The target is an RNA-binding protein from Bacteroidota.

Target sequence: MKAGNKVSLAEAIDTFIQENKLKPHIDAMRVTRLWEELMGKTIVKHTTSIHFKAGKLYLNFDAPALKNEMYYSRDKIKSLINTEMGEDVVKEVLIF

Starting nanobody, numbered sequentially like the target: QVQLVESGGGLVQAGGSLRLSCAASGSISRITEMGWYRQAPGKQRDFLAVIDIIGITFYADSVKGRFTISRDNAKNTAYLQMNSLKVEDTAVYYCAAQLRREPGKIYWGQGTQVTVSS

Here is the predicted structure of the unmutated complex.
């Protein structure tokens, strides 16, 4: 509740619960959008799947050389996205 | 607003090497991707190489192993080291860049001629 500055304990608990129910979905959408913004059109074109759930970012590509580059850059990808998120939402990057 | 200036082109003998540079200037926000393309007369513009903001590279099969793309983020400059050049590498070489704040918009340089003689 944002109008006024006083809320009941029950309202505060409900707000916290609703934010926590939505946050995983919002985070997944933001992580996916950041991939598209940060990697550029060529890399995004060759990204055949992207999925984020429970701290894991799953990526697949249509070129073996690109998979290899991405595999060895997993920590850089994780750091890049988390820096832009402002928190450590990505715990692991998986190339399959 | 944003200008890309290629340099380093010219005439070289087959088997030789050239290094192209592409400097971005103007009202620059964060550059996400820089790349190199080429166009021979009567042909379509061909993709050669791309490098993203964290240094991940991707190459066309035709140049893999002979060409190396790199970038210096502090200078907003990309480089293409071209080794073992062949007559069929003769083309106008174009630099391309994308900015984070303008997704989907590709800035192109004017091109630099590379001619490989036998």
């Amino acid at each position: 509740m944002k109008a006024g500055n006083k809320v009941s304990l029950a309202e505060a608990i409900d707000t916290f619960i609703q934010e926590n129910k939505l946050k995983p979905h919002i985070d997944a959408m933001r992580v996916t959008r950041l991939w598209e913004e940060l990697m550029g059109k060529t890399i995004v074109k060759h990204t055949t799947s992207i999925h984020f759930k429970a701290g894991k970012l799953y990526l697949n590509f249509d070129a073996p050389a690109l998979k290899n580059e991405m595999y060895y850059s997993r920590d850089k990808i994780k750091s890049l996205i988390n820096t832009e998120m402002g928190e450590d939402v990505v715990k692991e990057v998986l190339i399959f | 607003q944003v200008q890309l200036v290629e340099s380093g082109g010219g005439l070289v003998q087959a088997g030789g090497s050239l290094r192209l540079s592409c400097a971005a200037s103007g009202s620059i926000s964060r550059i996400t991707e820089m790349g190199w393309y080429r166009q021979a007369p009567g042909k379509q513009r061909d993709f050669l190489a791309v490098i993203d903001i964290i240094g991940i590279t991707f190459y066309a099969d035709s140049v893999k192993g002979r060409f190396t793309i790199s970038r210096d983020n502090a200078k907003n400059t990309a480089y293409l080291q071209m080794n073992s050049l062949k007559v069929e590498d003769t083309a106008v070489y174009y630099c391309a860049a994308q900015l984070r704040r303008e997704p989907g918009k590709i800035y192109w340089g004017q091109g630099t001629q590379v001619t490989v003689s036998s």

All structures and outcomes here are computed, so every statement about binding is a prediction from a modeled interface rather than a measurement.

## Round 1: position 53

The first mutation is I to L at position 53, in the binder's CDR2 loop, where the isoleucine rests against target L80. The variant scores above the starting nanobody and becomes the working design.

L53 keeps the contact with L80 and also reaches target L38. Leucine branches farther from the backbone than isoleucine, so the gain may reflect an easier fit in the loop as much as the added contact.

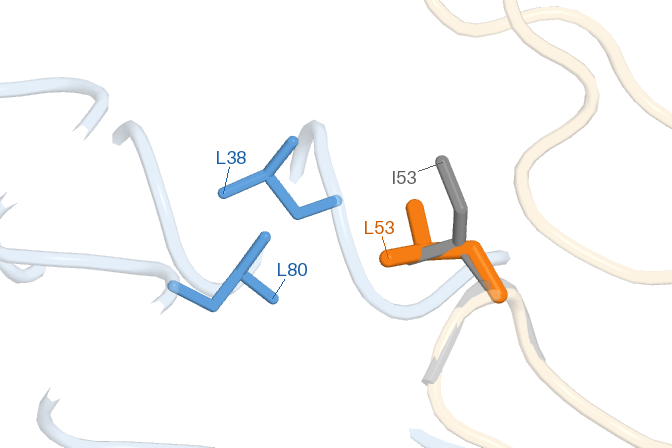
I to L at position 53 beside target L38 and L80, with the old side chain in gray, the new one in orange and target residues in blue. Only one of the repeated predictions is pictured each time, with dashes for its possible hydrogen bonds; only those that persist from model to model count as bonds in the text.

## Round 2: position 32

In CDR1, T32 lies against target L38, and the mutation is T to V at position 32. Predicted binding is stronger, and the valine is carried forward.

V32 touches the same leucine. Valine has nearly the shape of threonine but carries a methyl in place of the hydroxyl, which probably makes it a better neighbor for a nonpolar side chain.

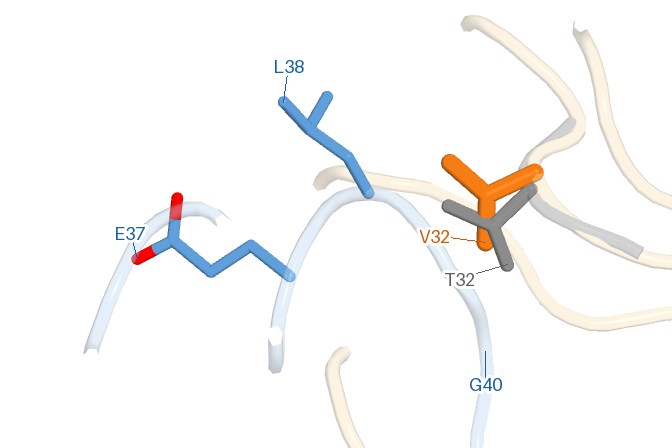
T to V at position 32, shown with target E37, L38 and G40.

## Round 3: position 52

This round tests D to W at position 52, where the CDR2 aspartate only grazes target M39. The variant scores far below the working design and is dropped.

W52 presses against target M39 and I43, but other contacts disappear: binder L53 loses L38, I54 loses I77 and F58 loses H46. The large ring appears to make room for itself by unseating the rest of the loop.

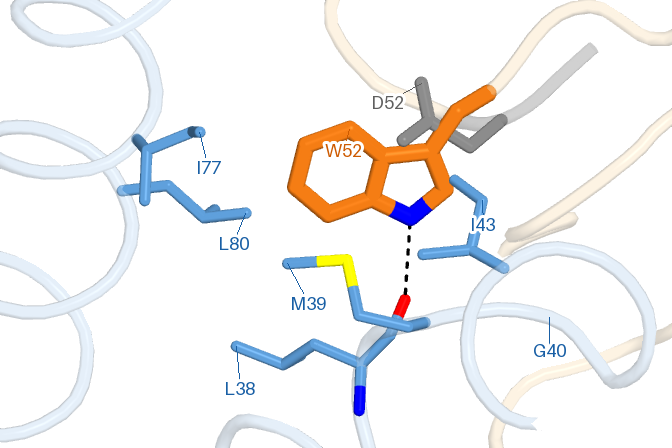
D to W at position 52, shown with target L38, M39, G40, I43, I77 and L80.

## Round 4: position 54

Binder I54, in CDR2, sits against the helical target residues K76, I77 and L80. With I to L at position 54, predicted binding is essentially unchanged, and the working design keeps its isoleucine.

L54 meets the same residues. This patch seems to accept either branching pattern in a hydrophobic side chain of this size.

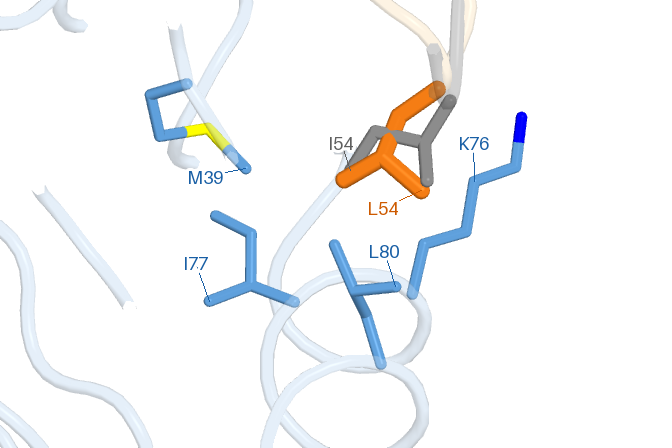
I to L at position 54, shown with target M39, K76, I77 and L80.

## Round 5: position 56

The next mutation is I to F at position 56, replacing a CDR2 side chain that nestles against target M70, S73 and I77. By the model, the variant is much less likely to bind, and it is set aside.

The model cannot place this binder reliably, so its contacts cannot be read. One possible explanation is that a rigid aromatic ring does not fit the space that isoleucine occupies against the helix.

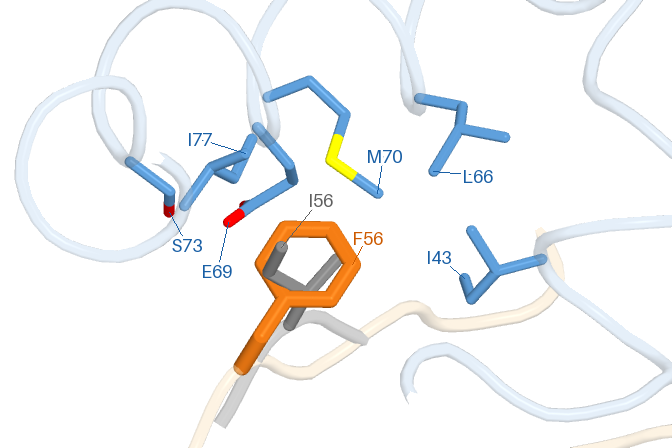
F in place of I at position 56, with target I43, L66, E69, M70, S73 and I77.

## Round 6: position 30

R30 in CDR1 forms a salt bridge with target E84. The mutation, R to P at position 30, scores about level with the working design and is not adopted.

P30 makes no lasting contact with the target. The salt bridge therefore seems dispensable, perhaps because binder R100 also pairs with E84.

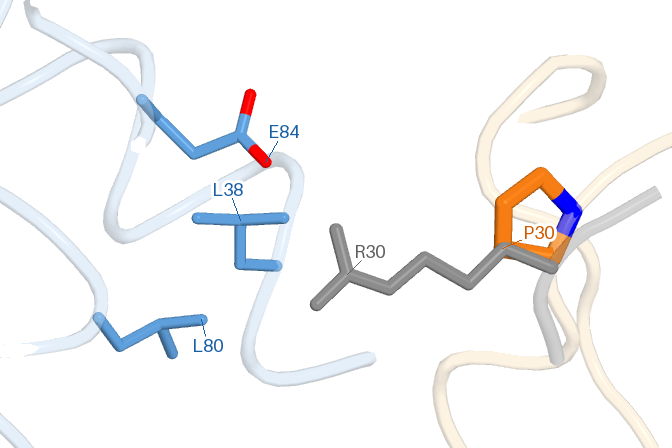
R to P at position 30, shown with target L38, L80 and E84.

## Round 7: position 56

Here the mutation is I to W at position 56, again replacing the isoleucine that touches target M70, S73 and I77. It is computed to be highly unfavorable, and I56 stays.

As with phenylalanine, no dependable arrangement of the complex emerges. Tryptophan is larger still, and the two results together suggest that the site has no room for an aromatic ring.

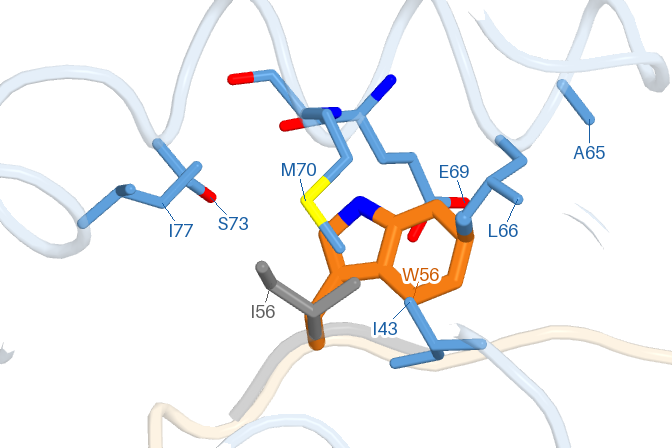
W in place of I at position 56, with target I43, A65, L66, E69, M70, S73 and I77.

## Round 8: position 56

I to M at position 56 offers target M70, S73 and I77 a flexible, unbranched side chain in place of isoleucine. Predicted binding is much weaker, and the working design is retained.

M56 still touches M70 and S73 but no longer reaches I77. Hydrophobic character alone is evidently not enough, and the site may prefer a compact side chain that branches close to the backbone.

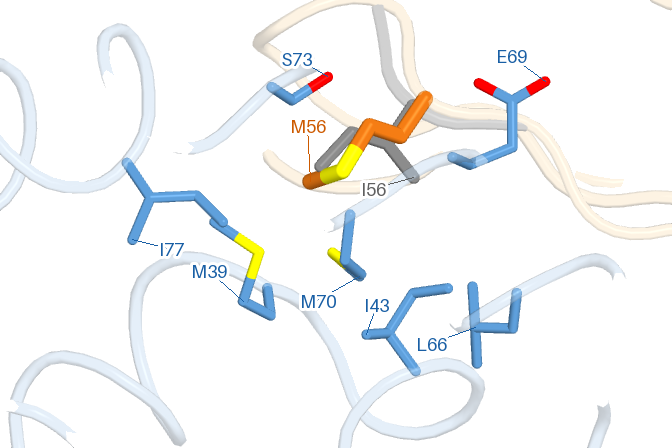
M in place of I at position 56, with target M39, I43, L66, E69, M70, S73 and I77.

## Round 9: position 52

The CDR2 aspartate that brushes target M39 is changed again, with D to Y at position 52. The result falls far below the working design in the model and is discarded.

The placement of this binder is too uncertain to show contacts. Taken with the tryptophan variant, the outcome suggests that aromatic bulk crowds this part of the interface.

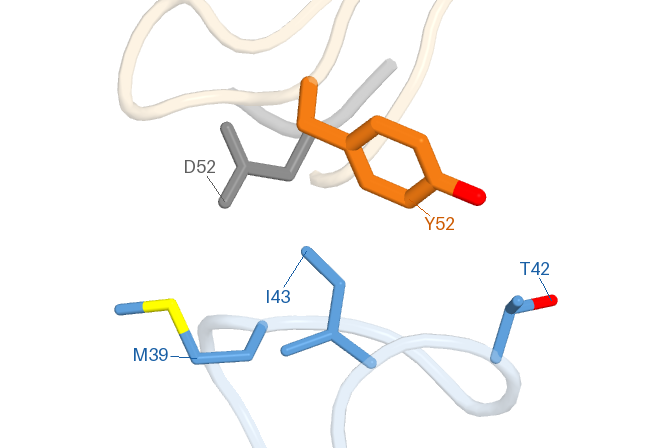
D to Y at position 52, shown with target M39, T42 and I43.

## Round 10: position 52

D to N at position 52 swaps the carboxylate at the edge of target M39 for an amide of similar size. The mutation is computed to be favorable, and this variant becomes the working design.

N52 lies against M39 and hydrogen-bonds to its backbone. Elsewhere, binder E33 gains a hydrogen bond to the K41 backbone, I54 reaches M39 and I56 reaches E69. Asparagine can donate a hydrogen bond where charged aspartate cannot, and it probably lets the loop settle closer by removing a charge from nonpolar surroundings without adding bulk.

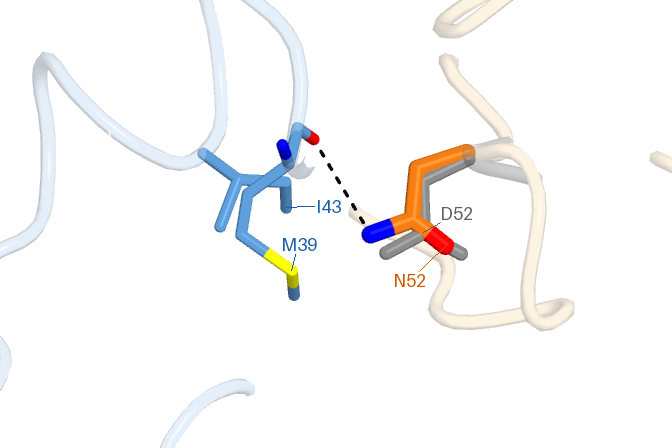
D to N at position 52, shown with target M39 and I43.

## Round 11: position 56

I56 now touches target E69, M70, S73 and I77, and I to V at position 56 shortens it by one carbon. The variant is about as likely to bind, by the model, and isoleucine is kept.

V56 retains only the M70 contact, and binder E33 loses its hydrogen bond to the K41 backbone. Valine shares isoleucine's branching next to the backbone, which phenylalanine, tryptophan and methionine lack. Compact shape may thus matter more here than reaching every neighbor.

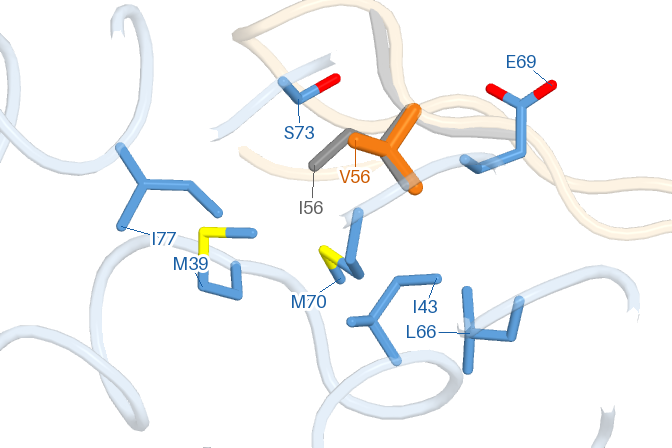
V in place of I at position 56, with target M39, I43, L66, E69, M70, S73 and I77.

## Round 12: position 106

In CDR3, I106 makes only glancing contact with target K41. The mutation I to T at position 106 is computed to be neutral and is not carried forward.

T106 forms a hydrogen bond with K41. Such a bond at the margin of an interface competes with water, which may explain why it brings no clear gain.

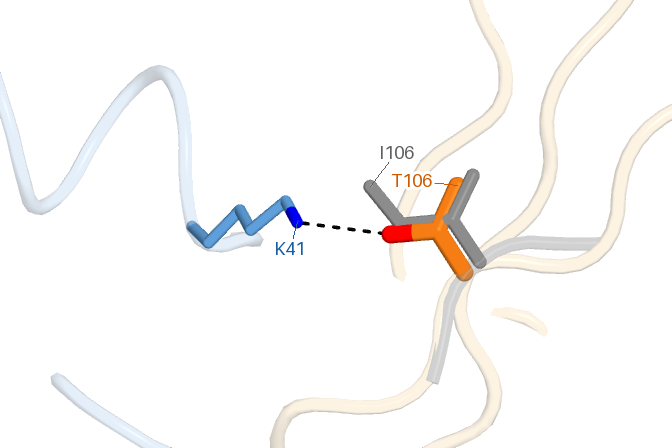
I to T at position 106, shown with target K41.

## Round 13: position 53

L to G at position 53 removes the CDR2 side chain that rests on target L38 and L80. Predicted binding stays about the same, and the working design keeps L53.

G53 has no persistent target contact, and binder N52 and I54 no longer press against M39, while the backbone of binder T57 gains a hydrogen bond to E69. A more flexible loop may compensate by shifting. The result also suggests that leucine's earlier advantage owed something to removing isoleucine, although the contacts do not settle this.

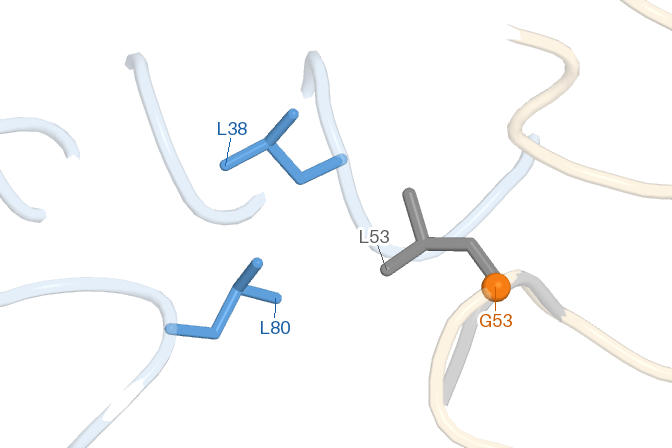
L to G at position 53, shown with target L38 and L80.

## Round 14: position 54

I54 lies among target M39, K76, I77 and L80, and this round tests I to D at position 54. The model rates the variant much less likely to bind, so it goes no further.

D54 touches only L80. Binder N52 loses both its hydrogen bond and its close fit with M39, and L53 loses L38. Despite the nearby K76, the patch is largely nonpolar, and a short, charged side chain probably sits poorly in it and disturbs its neighbors.

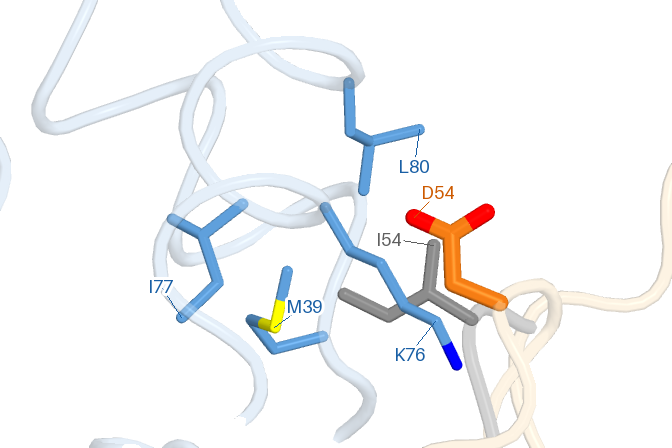
I to D at position 54, shown with target M39, K76, I77 and L80.

## Round 15: position 101

R101 in CDR3 has no consistent contact with the target. With R to Y at position 101, the variant scores on a par with the working design, which is left as it is.

Y101 does not engage the target either, so the identity of this side chain probably matters little. Binder E33 loses its hydrogen bond to the K41 backbone, at no evident cost.

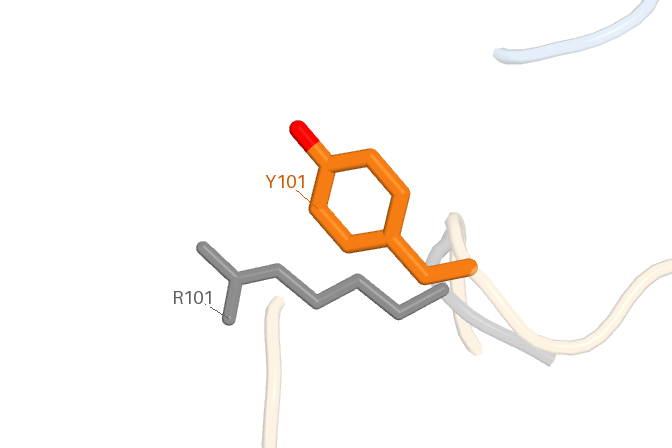
R to Y at position 101, with no target residue near enough to be drawn.

## Round 16: position 55

G to S at position 55 adds a small polar side chain to a CDR2 residue that stays clear of the target. Predicted binding hardly moves, and glycine is retained.

S55 skims target E69 and K76, and the backbone of binder T57 gains a hydrogen bond to E69. There seems to be room for serine, but these contacts are probably too light to help.

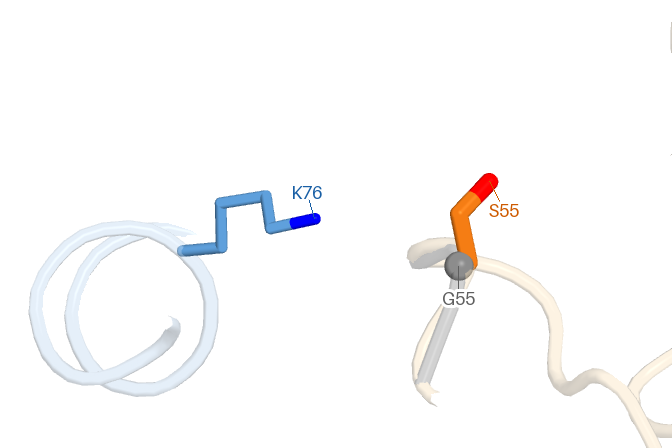
G to S at position 55, shown with target K76.

## Round 17: position 98

Q98 in CDR3 lies along target K41 and hydrogen-bonds to its backbone. The mutation Q to V at position 98 makes no clear difference to predicted binding and is not adopted.

V98 cannot form that bond through its side chain and only brushes K41, while binder N52 and I56 both gain contact with target I43. These changes may offset each other, or the original bond may contribute little.

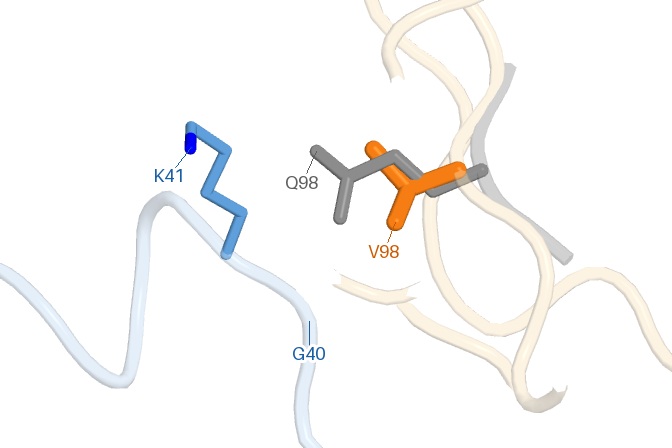
Q to V at position 98, shown with target G40 and K41.

## The final design

The best design overall is the one from round 10, which combines T to V at position 32, D to N at position 52 and I to L at position 53. It scores far above the starting nanobody, and its interface is modeled with confidence.

Final sequence: QVQLVESGGGLVQAGGSLRLSCAASGSISRIVEMGWYRQAPGKQRDFLAVINLIGITFYADSVKGRFTISRDNAKNTAYLQMNSLKVEDTAVYYCAAQLRREPGKIYWGQGTQVTVSS

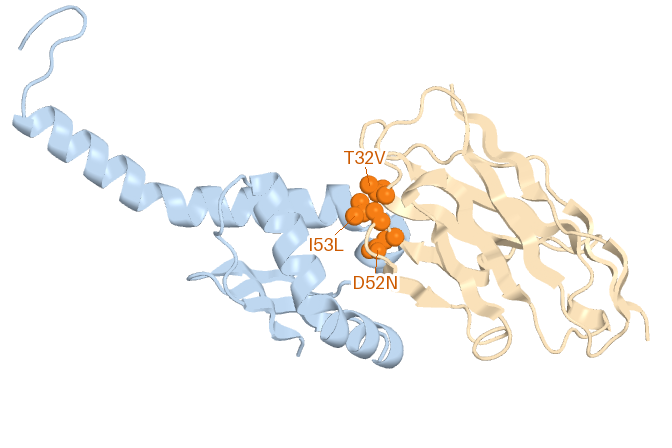
The whole final complex, with the target in pale blue, the binder in pale orange and the side chains that differ from the start as orange spheres.

## What the predictions favor

The predictions favor a binder whose CDR2 fits closely against the target's mostly nonpolar helical surface at M39, M70, I77 and L80. Position 54 suits isoleucine or leucine, and position 56 suits the compact isoleucine or valine. At position 52, the model prefers a small, neutral hydrogen-bond donor, asparagine, facing the M39 backbone. Near target L38, it favors valine over threonine at position 32 and leucine over isoleucine at 53, although glycine is also tolerated at 53.

Other binder residues complete the modeled interface but were never varied. E33 hydrogen-bonds to K41 and T42, F47 and V50 lie against T42, F58 meets H46, A63 and L66, and R100 forms salt bridges with E37 and E84. The mutations tried at positions 30, 55, 98, 101 and 106 make little predicted difference.

The changes to avoid, by the model, are large aromatic side chains at 52 or 56, methionine at 56 and aspartate at 54.